Q: The target is YhcF, a GntR-family DNA-binding transcriptional regulator from Actinomycetes, or possibly one domain of it: MEIVLEPQSRTPIYQQLRDRIVEAIAGGGLRYGEALQSVRGLAVAFGINPATVVKAYDSLREDGFLTTNAKSGSVVACDPDHPVQSSPSFDWHDRVRMLFAEEIAKGVPLQSLLDECDAVATSFTGADRGLQA

The starting design is an antibody Fv, numbered sequentially along each chain: VH: QVQLVQSGAEVKKPGASVKVSCKAFGYTFTREIIHWVRQAPGQGLEWVGWIEPNSGGDNYAQKFQGRVTMTRDTSISTAYMELSRLRSDDTAVYYCARDNKDIDGFDIWGQGTMVTVSS VL: DIQMTQSPSSVSASVGDRVTIACRASESVSNDLNWYQQRPGKAPQLLIYAASRLHSGVPSRFSGSGSGTDFTLTINSLQPEDFATYYCQQDYGLSPTFGGGTKLEIK

Predicted complex (target, then binder):
């Protein structure tokens, strides 16, 4: 798993870490039961404040992506092969509705949006996860 | 009620070691990073290092590498900083501080521990 | 390590004045820049975090601005209790580092 942080982004560093880990889980780069690096290990690897790493890991636990193991520290709590839900979260529809509305209101053709959605969705499926097989 | 309480002043000779304690109250000790910062008389703030209390992982400023050790005892919510091979220019007030992960700032500081190194 | 350069090193001002203190990082620290106030004989106290957010209990006459490498602390309508030394600090990197401090003296 290779994570690139963008210090000049408006997205806080802890959120960037959180998002990259979620993407890695979705795409098969991190597997259910796999231990993440220690807080110190990740802080040293990225040259960032360990408190930022703690915040990212806490956010991931709170959202059900990590759990605590006494021996291994933070471990992955779900992945596509070990699902914890069968349908999108309760607010997913509203969030997607607003993503579409913003682009449609600016005149982006609907088919262009659908093609982009398909490309994004398939980036998390068999192609990336096929590397596991 | 959130506070960090440090051990008392120390007077040491050159070449000795000092160990300063920092006891946490009013929050979950293992969930927040503890930093050590020193201030020589009439001088600015100088970062010494941090410890992550849950695992004991630590990191030190290069200037102190090899002379400083940071530890903790989670059963009594206490962090420690030990500085060895003391020199007269180690004379300073040593602070512990909590780096609050939710705001990314040192929001709680200990009262400071004066360490005087004199021959 | 990310070096923090703070200016001026001291400033004399009168009650009611507006004071501005600058802080520059040697590389981008995003908005992970904090300001501390230290009164003589006391531990530092957090004033501003995330470049511009007031810490709980801090008077609204304090404000912070900036991002990336250049940051400013402003004190509007200086009060007698604001006589202190002010430090900036980046909380972005592995090794949080402080500026050299600015001593604010009342004329």
């Amino acid at each position: 798993m290779e994570i690139v942080l963008e210090p000049q982004s408006r997205t806080p560093i802890y959120q960037q870490l959180r998002d990259r880990i979620v993407e890695a889980i979705a795409g098969g780069g991190l597997r259910y039961g796999e231990a993440l690096q220690s807080v110190r290990g990740l802080a040293v690897a990225f040259g960032i404040n360990p408190a930022t790493v703690v915040k990212a890991y806490d956010s991931l636990r709170e959202d059900g992506f990590l759990t605590t193991n006494a021996k291994s520290g933070s471990v992955v709590a779900c992945d596509p092969d070990h699902p914890v839900q069968s349908s999108p979260s309760f607010d997913w529809h509203d969030r997607v509705r607003m993503l579409f509305a913003e682009e449609i209101a600016k005149g982006v053709p609907l088919q262009s949006l659908l093609d982009e959605c398909d490309a994004v969705a398939t980036s998390f499926t068999g192609a990336d996860r096929g590397l596991q097989a | 009620q959130v506070q960090l309480v440090q051990s008392g002043a120390e007077v040491k000779k050159p070449g000795a070691s000092v160990k300063v304690s920092c006891k946490a109250f009013g929050y979950t000790f293992t969930r927040e990073i503890i930093h050590w910062v020193r201030q020589a008389p009439g001088q600015g703030l100088e970062w010494v290092g941090w410890i992550e209390p849950n695992s004991g992982g630590d990191n030190y400023a290069q200037k102190f590498q090899g002379r400083v050790t940071m530890t903790r005892d989670t059963s009594i919510s206490t962090a420690y900083m030990e500085l060895s091979r003391l020199r007269s220019d180690d004379t300073a007030v040593y602070y512990c501080a909590r780096d609050n992960k939710d705001i990314d700032g040192f929001d709680i500081w200990g009262q400071g521990t004066m360490v005087t190194v004199s021959s | 390590d990310i070096q923090m350069t703070q200016s001026p090193s001291s400033v004399s001002a009168s009650v009611g004045d507006r004071v501005t203190i600058a802080c520059r990082a040697s590389e981008s620290v995003s908005n992970d820049l904090n300001w501390y106030q230290q009164r003589p004989g006391k531990a530092p106290q957090l004033l501003i975090y995330a470049a511009s957010r007031l810490h709980s209990g801090v008077p609204s006459r304090f404000s912070g601005s900036g991002s990336g490498t250049d940051f400013t602390l402003t004190i509007n309508s200086l009060q007698p209790e604001d006589f202190a030394t002010y430090y900036c600090q980046q909380d972005y990197g592995l090794s949080p580092t402080f500026g050299g401090g600015t001593k604010l003296e009342i004329k």

How does it sit on the target?

A: Light-chain CDR-L3 follows the target's G47–N49 loop. Heavy-chain I33, W50 and E52 rest against the flanking helices, while heavy-chain K101 forms a salt bridge with target D58. These structures, like every gain, loss or tie that follows, are computed rather than measured.

Q: The first step is light-chain L94W. The leucine lies against target A43, V44 and G47, with a backbone hydrogen bond to G47. Would the variant bind less well than the start?

A: Yes, it is predicted to bind far less well. No reliable pose emerges; tryptophan may be too bulky for this spot.

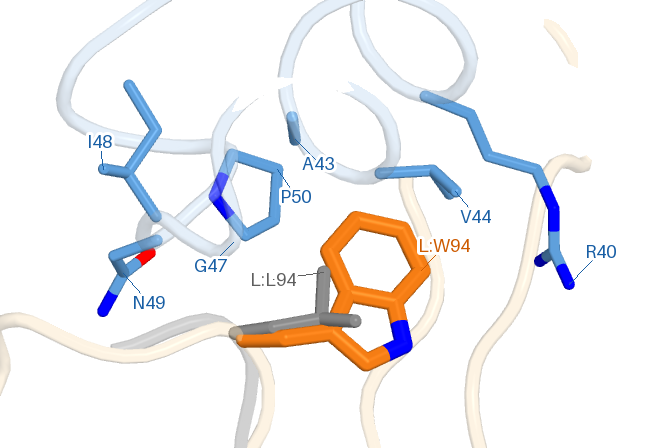
Light-chain L94W, with the old side chain gray, the new one orange, and target residues including A43, V44 and G47 blue. These views use one predicted model apiece and draw its polar contacts as dashes; a bond that most other predictions lack is treated as absent in the text.

Q: Light-chain L94H puts histidine on that same patch. Is it a stronger binder?

A: No, it is modelled as weaker, and its placement is uncertain. A polar ring probably suits the target's alanine and valine less than leucine does.

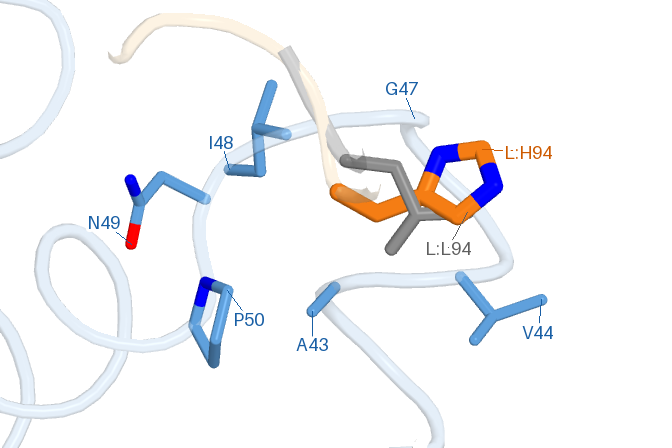
Light-chain L94H beside target A43, V44 and G47.

Q: Heavy-chain D58, in CDR-H2, makes a backbone hydrogen bond with target R40. Tell me whether D58T gains or loses affinity.

A: It loses much of its predicted affinity and has no dependable pose. Aspartate's negative charge may matter beside that arginine.

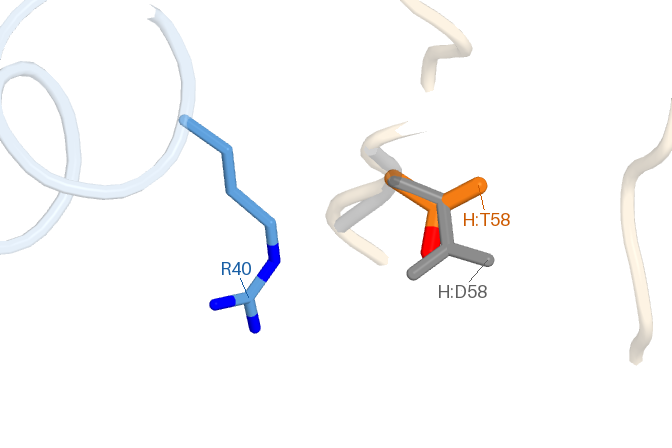
Heavy-chain D58T, overlaid on the earlier design's pose, with target R40.

Q: Light-chain G93 bonds backbone to backbone with target N49. Is G93L enhancing, neutral or detrimental?

A: Strongly detrimental, by prediction. Leucine might disturb the pairing of the loops, but without a trustworthy pose the cause is unclear.

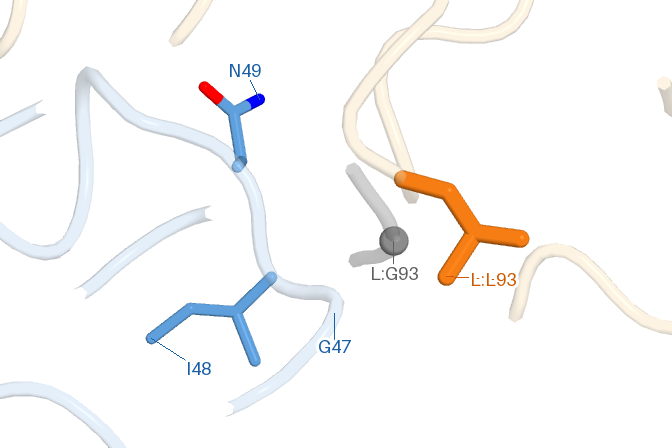
Light-chain G93L beside target G47, I48 and N49.

Q: Heavy-chain N54, in CDR-H2, has no consistent target contact. What is your verdict on N54R: help, hindrance or neither?

A: A predicted help, so this becomes the baseline. The arginine sits near target R61, where like charges should repel, so the contacts don't explain the gain.

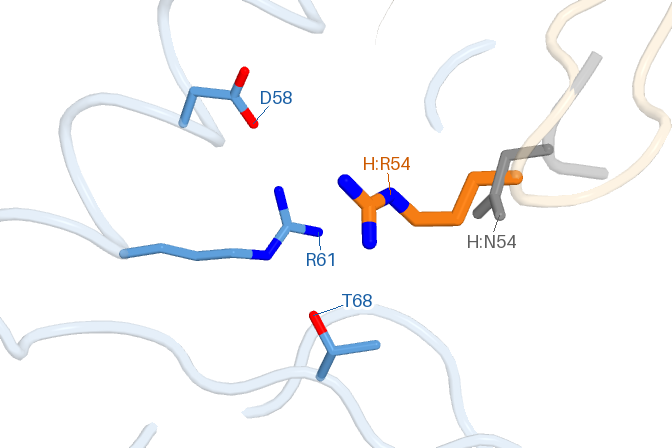
Heavy-chain N54R with target D58, R61 and T68.

Q: Nearby, heavy-chain G57 only grazes target R40. Would G57D bind less well than the new baseline?

A: Yes, less well in the model, although the aspartate hydrogen-bonds to target S38 and rests against R40. Losing glycine's backbone freedom may cost more than those contacts return.

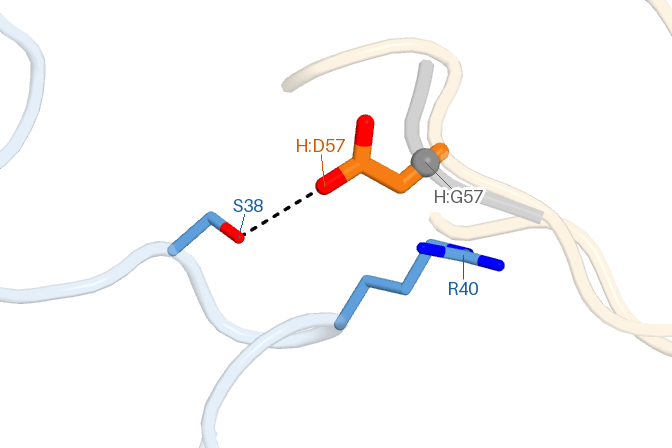
Heavy-chain G57D beside target S38 and R40.

Q: Light-chain Y92 touches target P7 and I13 in the starting design, but in the baseline shows only its backbone bond to N49. Is Y92N a stronger binder?

A: No, it is expected to be much weaker, with no settled pose. Asparagine could offer the same backbone bond, which suggests that side-chain size or hydrophobicity matters too.

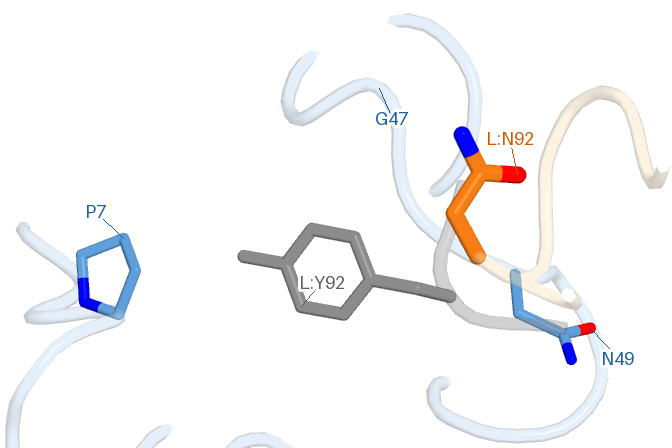
Light-chain Y92N, overlaid on the earlier design's pose, with target P7, G47 and N49.

Q: Light-chain D91 hydrogen-bonds to target N49 through both backbone and side chain. Does D91G gain or lose affinity?

A: It loses predicted affinity. Only the backbone bond survives, so the carboxylate's hold on N49 probably contributes.

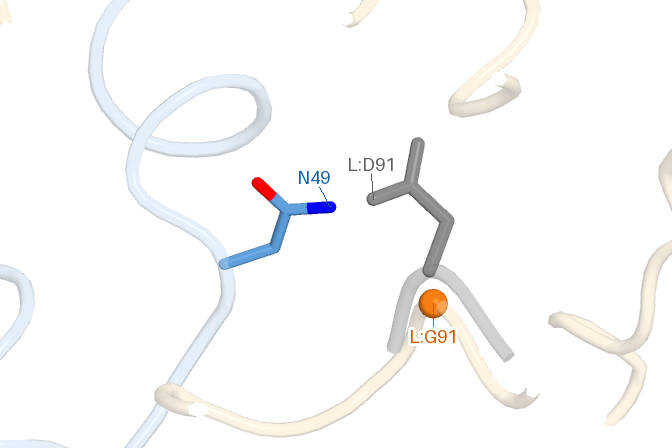
Light-chain D91G beside target N49.

Q: Back at heavy-chain G57, with its faint contact to target R40, how would you classify G57W?

A: Severely detrimental to computed affinity, and the complex cannot be placed reliably. With aspartate also unfavorable, this part of CDR-H2 seems to need glycine's small size or flexibility.

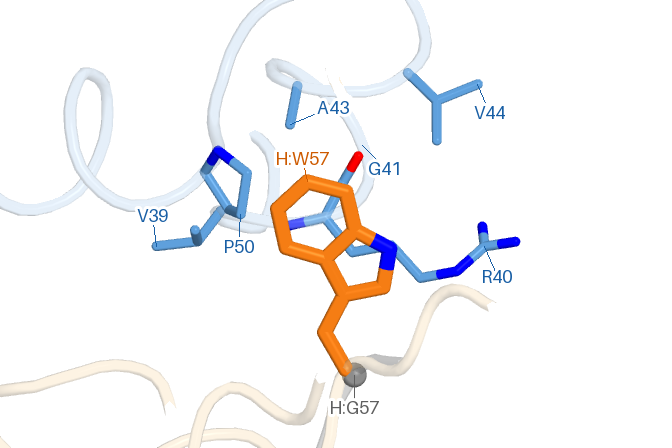
Heavy-chain G57W, overlaid on the earlier design's pose, with target V39, R40, A43 and V44.

Q: Light-chain Y92L replaces the tyrosine whose backbone pairs with target N49. Help, hindrance or neither?

A: A help in the predictions, and it joins heavy-chain N54R in the baseline. The backbone bond is unchanged, so contacts alone don't account for it. Leucine may keep a hydrophobic character that asparagine lacks, while fitting more easily than tyrosine.

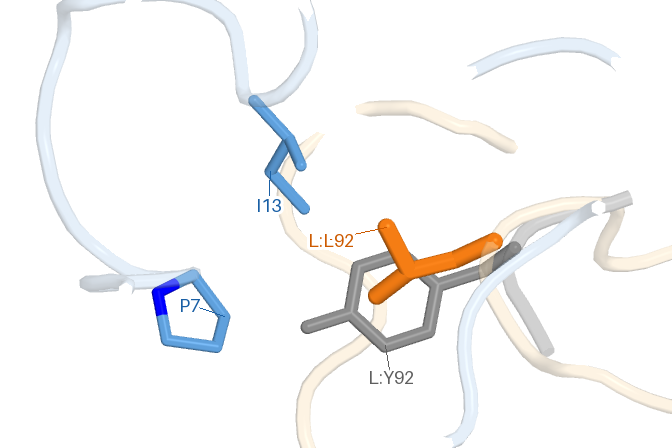
Light-chain Y92L with target P7 and I13.

Q: Heavy-chain D99, in CDR-H3, also hydrogen-bonds to target N49. Would D99G bind less well than this baseline?

A: Yes, predicted binding falls. The bond disappears, and glycine merely brushes target A51. The amide of N49 appears to benefit from an aspartate partner on each antibody chain.

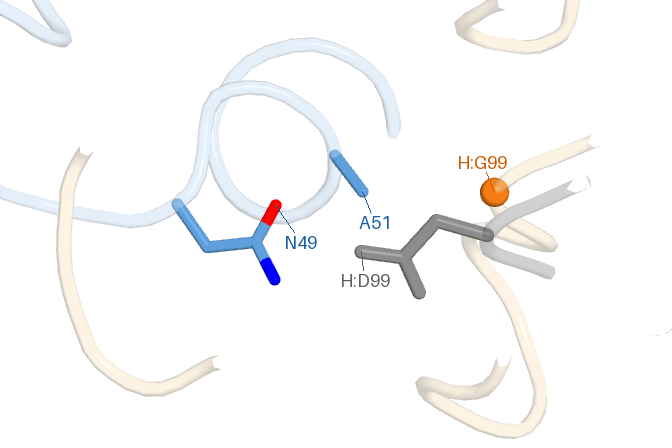
Heavy-chain D99G beside target N49 and A51.

Q: Light-chain L94 still covers target A43, V44 and G47. Is L94H a stronger binder when made on the present baseline?

A: No, it is computed to be far weaker, again without a convincing pose. The patch seems to retain its preference for an aliphatic side chain.

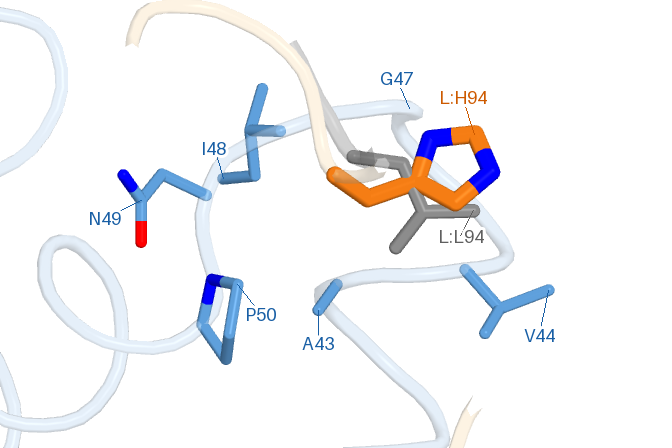
Light-chain L94H with target A43, V44 and the G47–N49 loop.

Q: The next replacement is light-chain G93Q, at the glycine whose backbone pairs with target N49. Tell me whether it gains or loses affinity.

A: It gains predicted affinity and is carried forward. Glutamine only skims target G47, I48 and N49, and the backbone bond no longer appears, leaving the gain unexplained by contacts. Given leucine's result, the position may accept a longer side chain if it is polar and flexible.

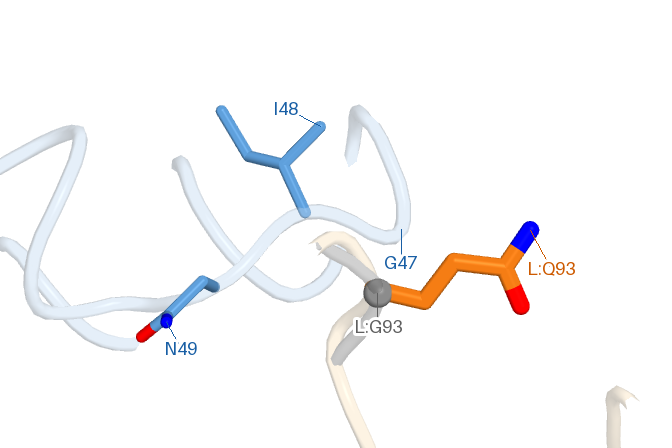
Light-chain G93Q beside target G47, I48 and N49.

Q: Heavy-chain D102, in CDR-H3, has marginal contact with target K55. Is D102Q enhancing, neutral or detrimental?

A: Neutral, as modelled, so the baseline keeps aspartate. Glutamine touches K55 just as lightly, suggesting a peripheral position. Elsewhere, heavy-chain R31 loses a salt bridge with target D58, at no evident net cost.

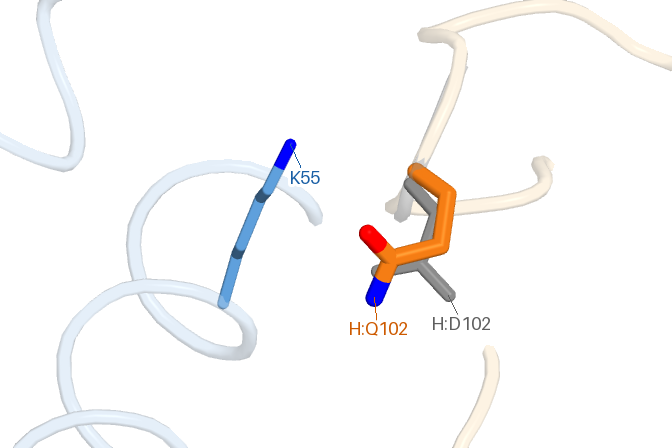
Heavy-chain D102Q beside target K55.

Q: Heavy-chain W50, in CDR-H2, presses against target R40 and P50. Could you give me your verdict on W50F?

A: A hindrance to predicted binding. Phenylalanine meets the same residues, and heavy-chain N59 gains a hydrogen bond to target R40, but the smaller ring probably covers the surface less fully.

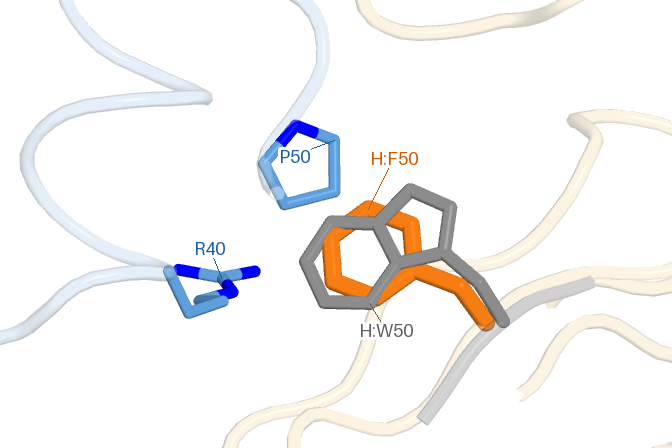
Heavy-chain W50F beside target R40 and P50.

Q: Which design ranks highest overall?

A: The one with heavy-chain N54R and light-chain Y92L/G93Q: VH: QVQLVQSGAEVKKPGASVKVSCKAFGYTFTREIIHWVRQAPGQGLEWVGWIEPRSGGDNYAQKFQGRVTMTRDTSISTAYMELSRLRSDDTAVYYCARDNKDIDGFDIWGQGTMVTVSS VL: DIQMTQSPSSVSASVGDRVTIACRASESVSNDLNWYQQRPGKAPQLLIYAASRLHSGVPSRFSGSGSGTDFTLTINSLQPEDFATYYCQQDLQLSPTFGGGTKLEIK

It is predicted to bind far better than the start. Its confidently modelled interface includes the salt bridge from heavy-chain R31 to target D58 and a hydrogen bond from light-chain S28 to target Q8.

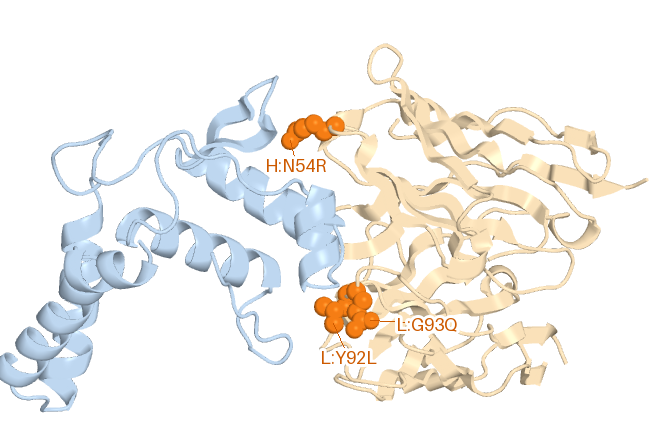
The whole final complex, with the target pale blue, the binder pale orange, and side chains that differ from the start as orange spheres.

Q: What does this target want from a binder?

A: The predictions favor hydrogen bonds around target N49, from aspartates at light-chain 91 and heavy-chain 99 and from the backbone of light-chain 92. Nonpolar packing flanks them: leucine at light-chain 94 against target A43 and V44, and tryptophan at heavy-chain 50 against target R40 and P50. Near R40, they favor keeping heavy-chain G57 and D58. Heavy-chain I33, E52 and K101 also line the interface, though no step tests them.

They also prefer leucine at light-chain 92, glutamine at light-chain 93 and arginine at heavy-chain 54, for reasons the contacts leave open. On the light chain, they argue against tryptophan or histidine at 94, leucine at 93 and asparagine at 92. On the heavy chain, they disfavor enlarging G57, shrinking W50 or swapping D58 for threonine. On either chain, trimming an aspartate that holds target N49 down to glycine costs predicted affinity.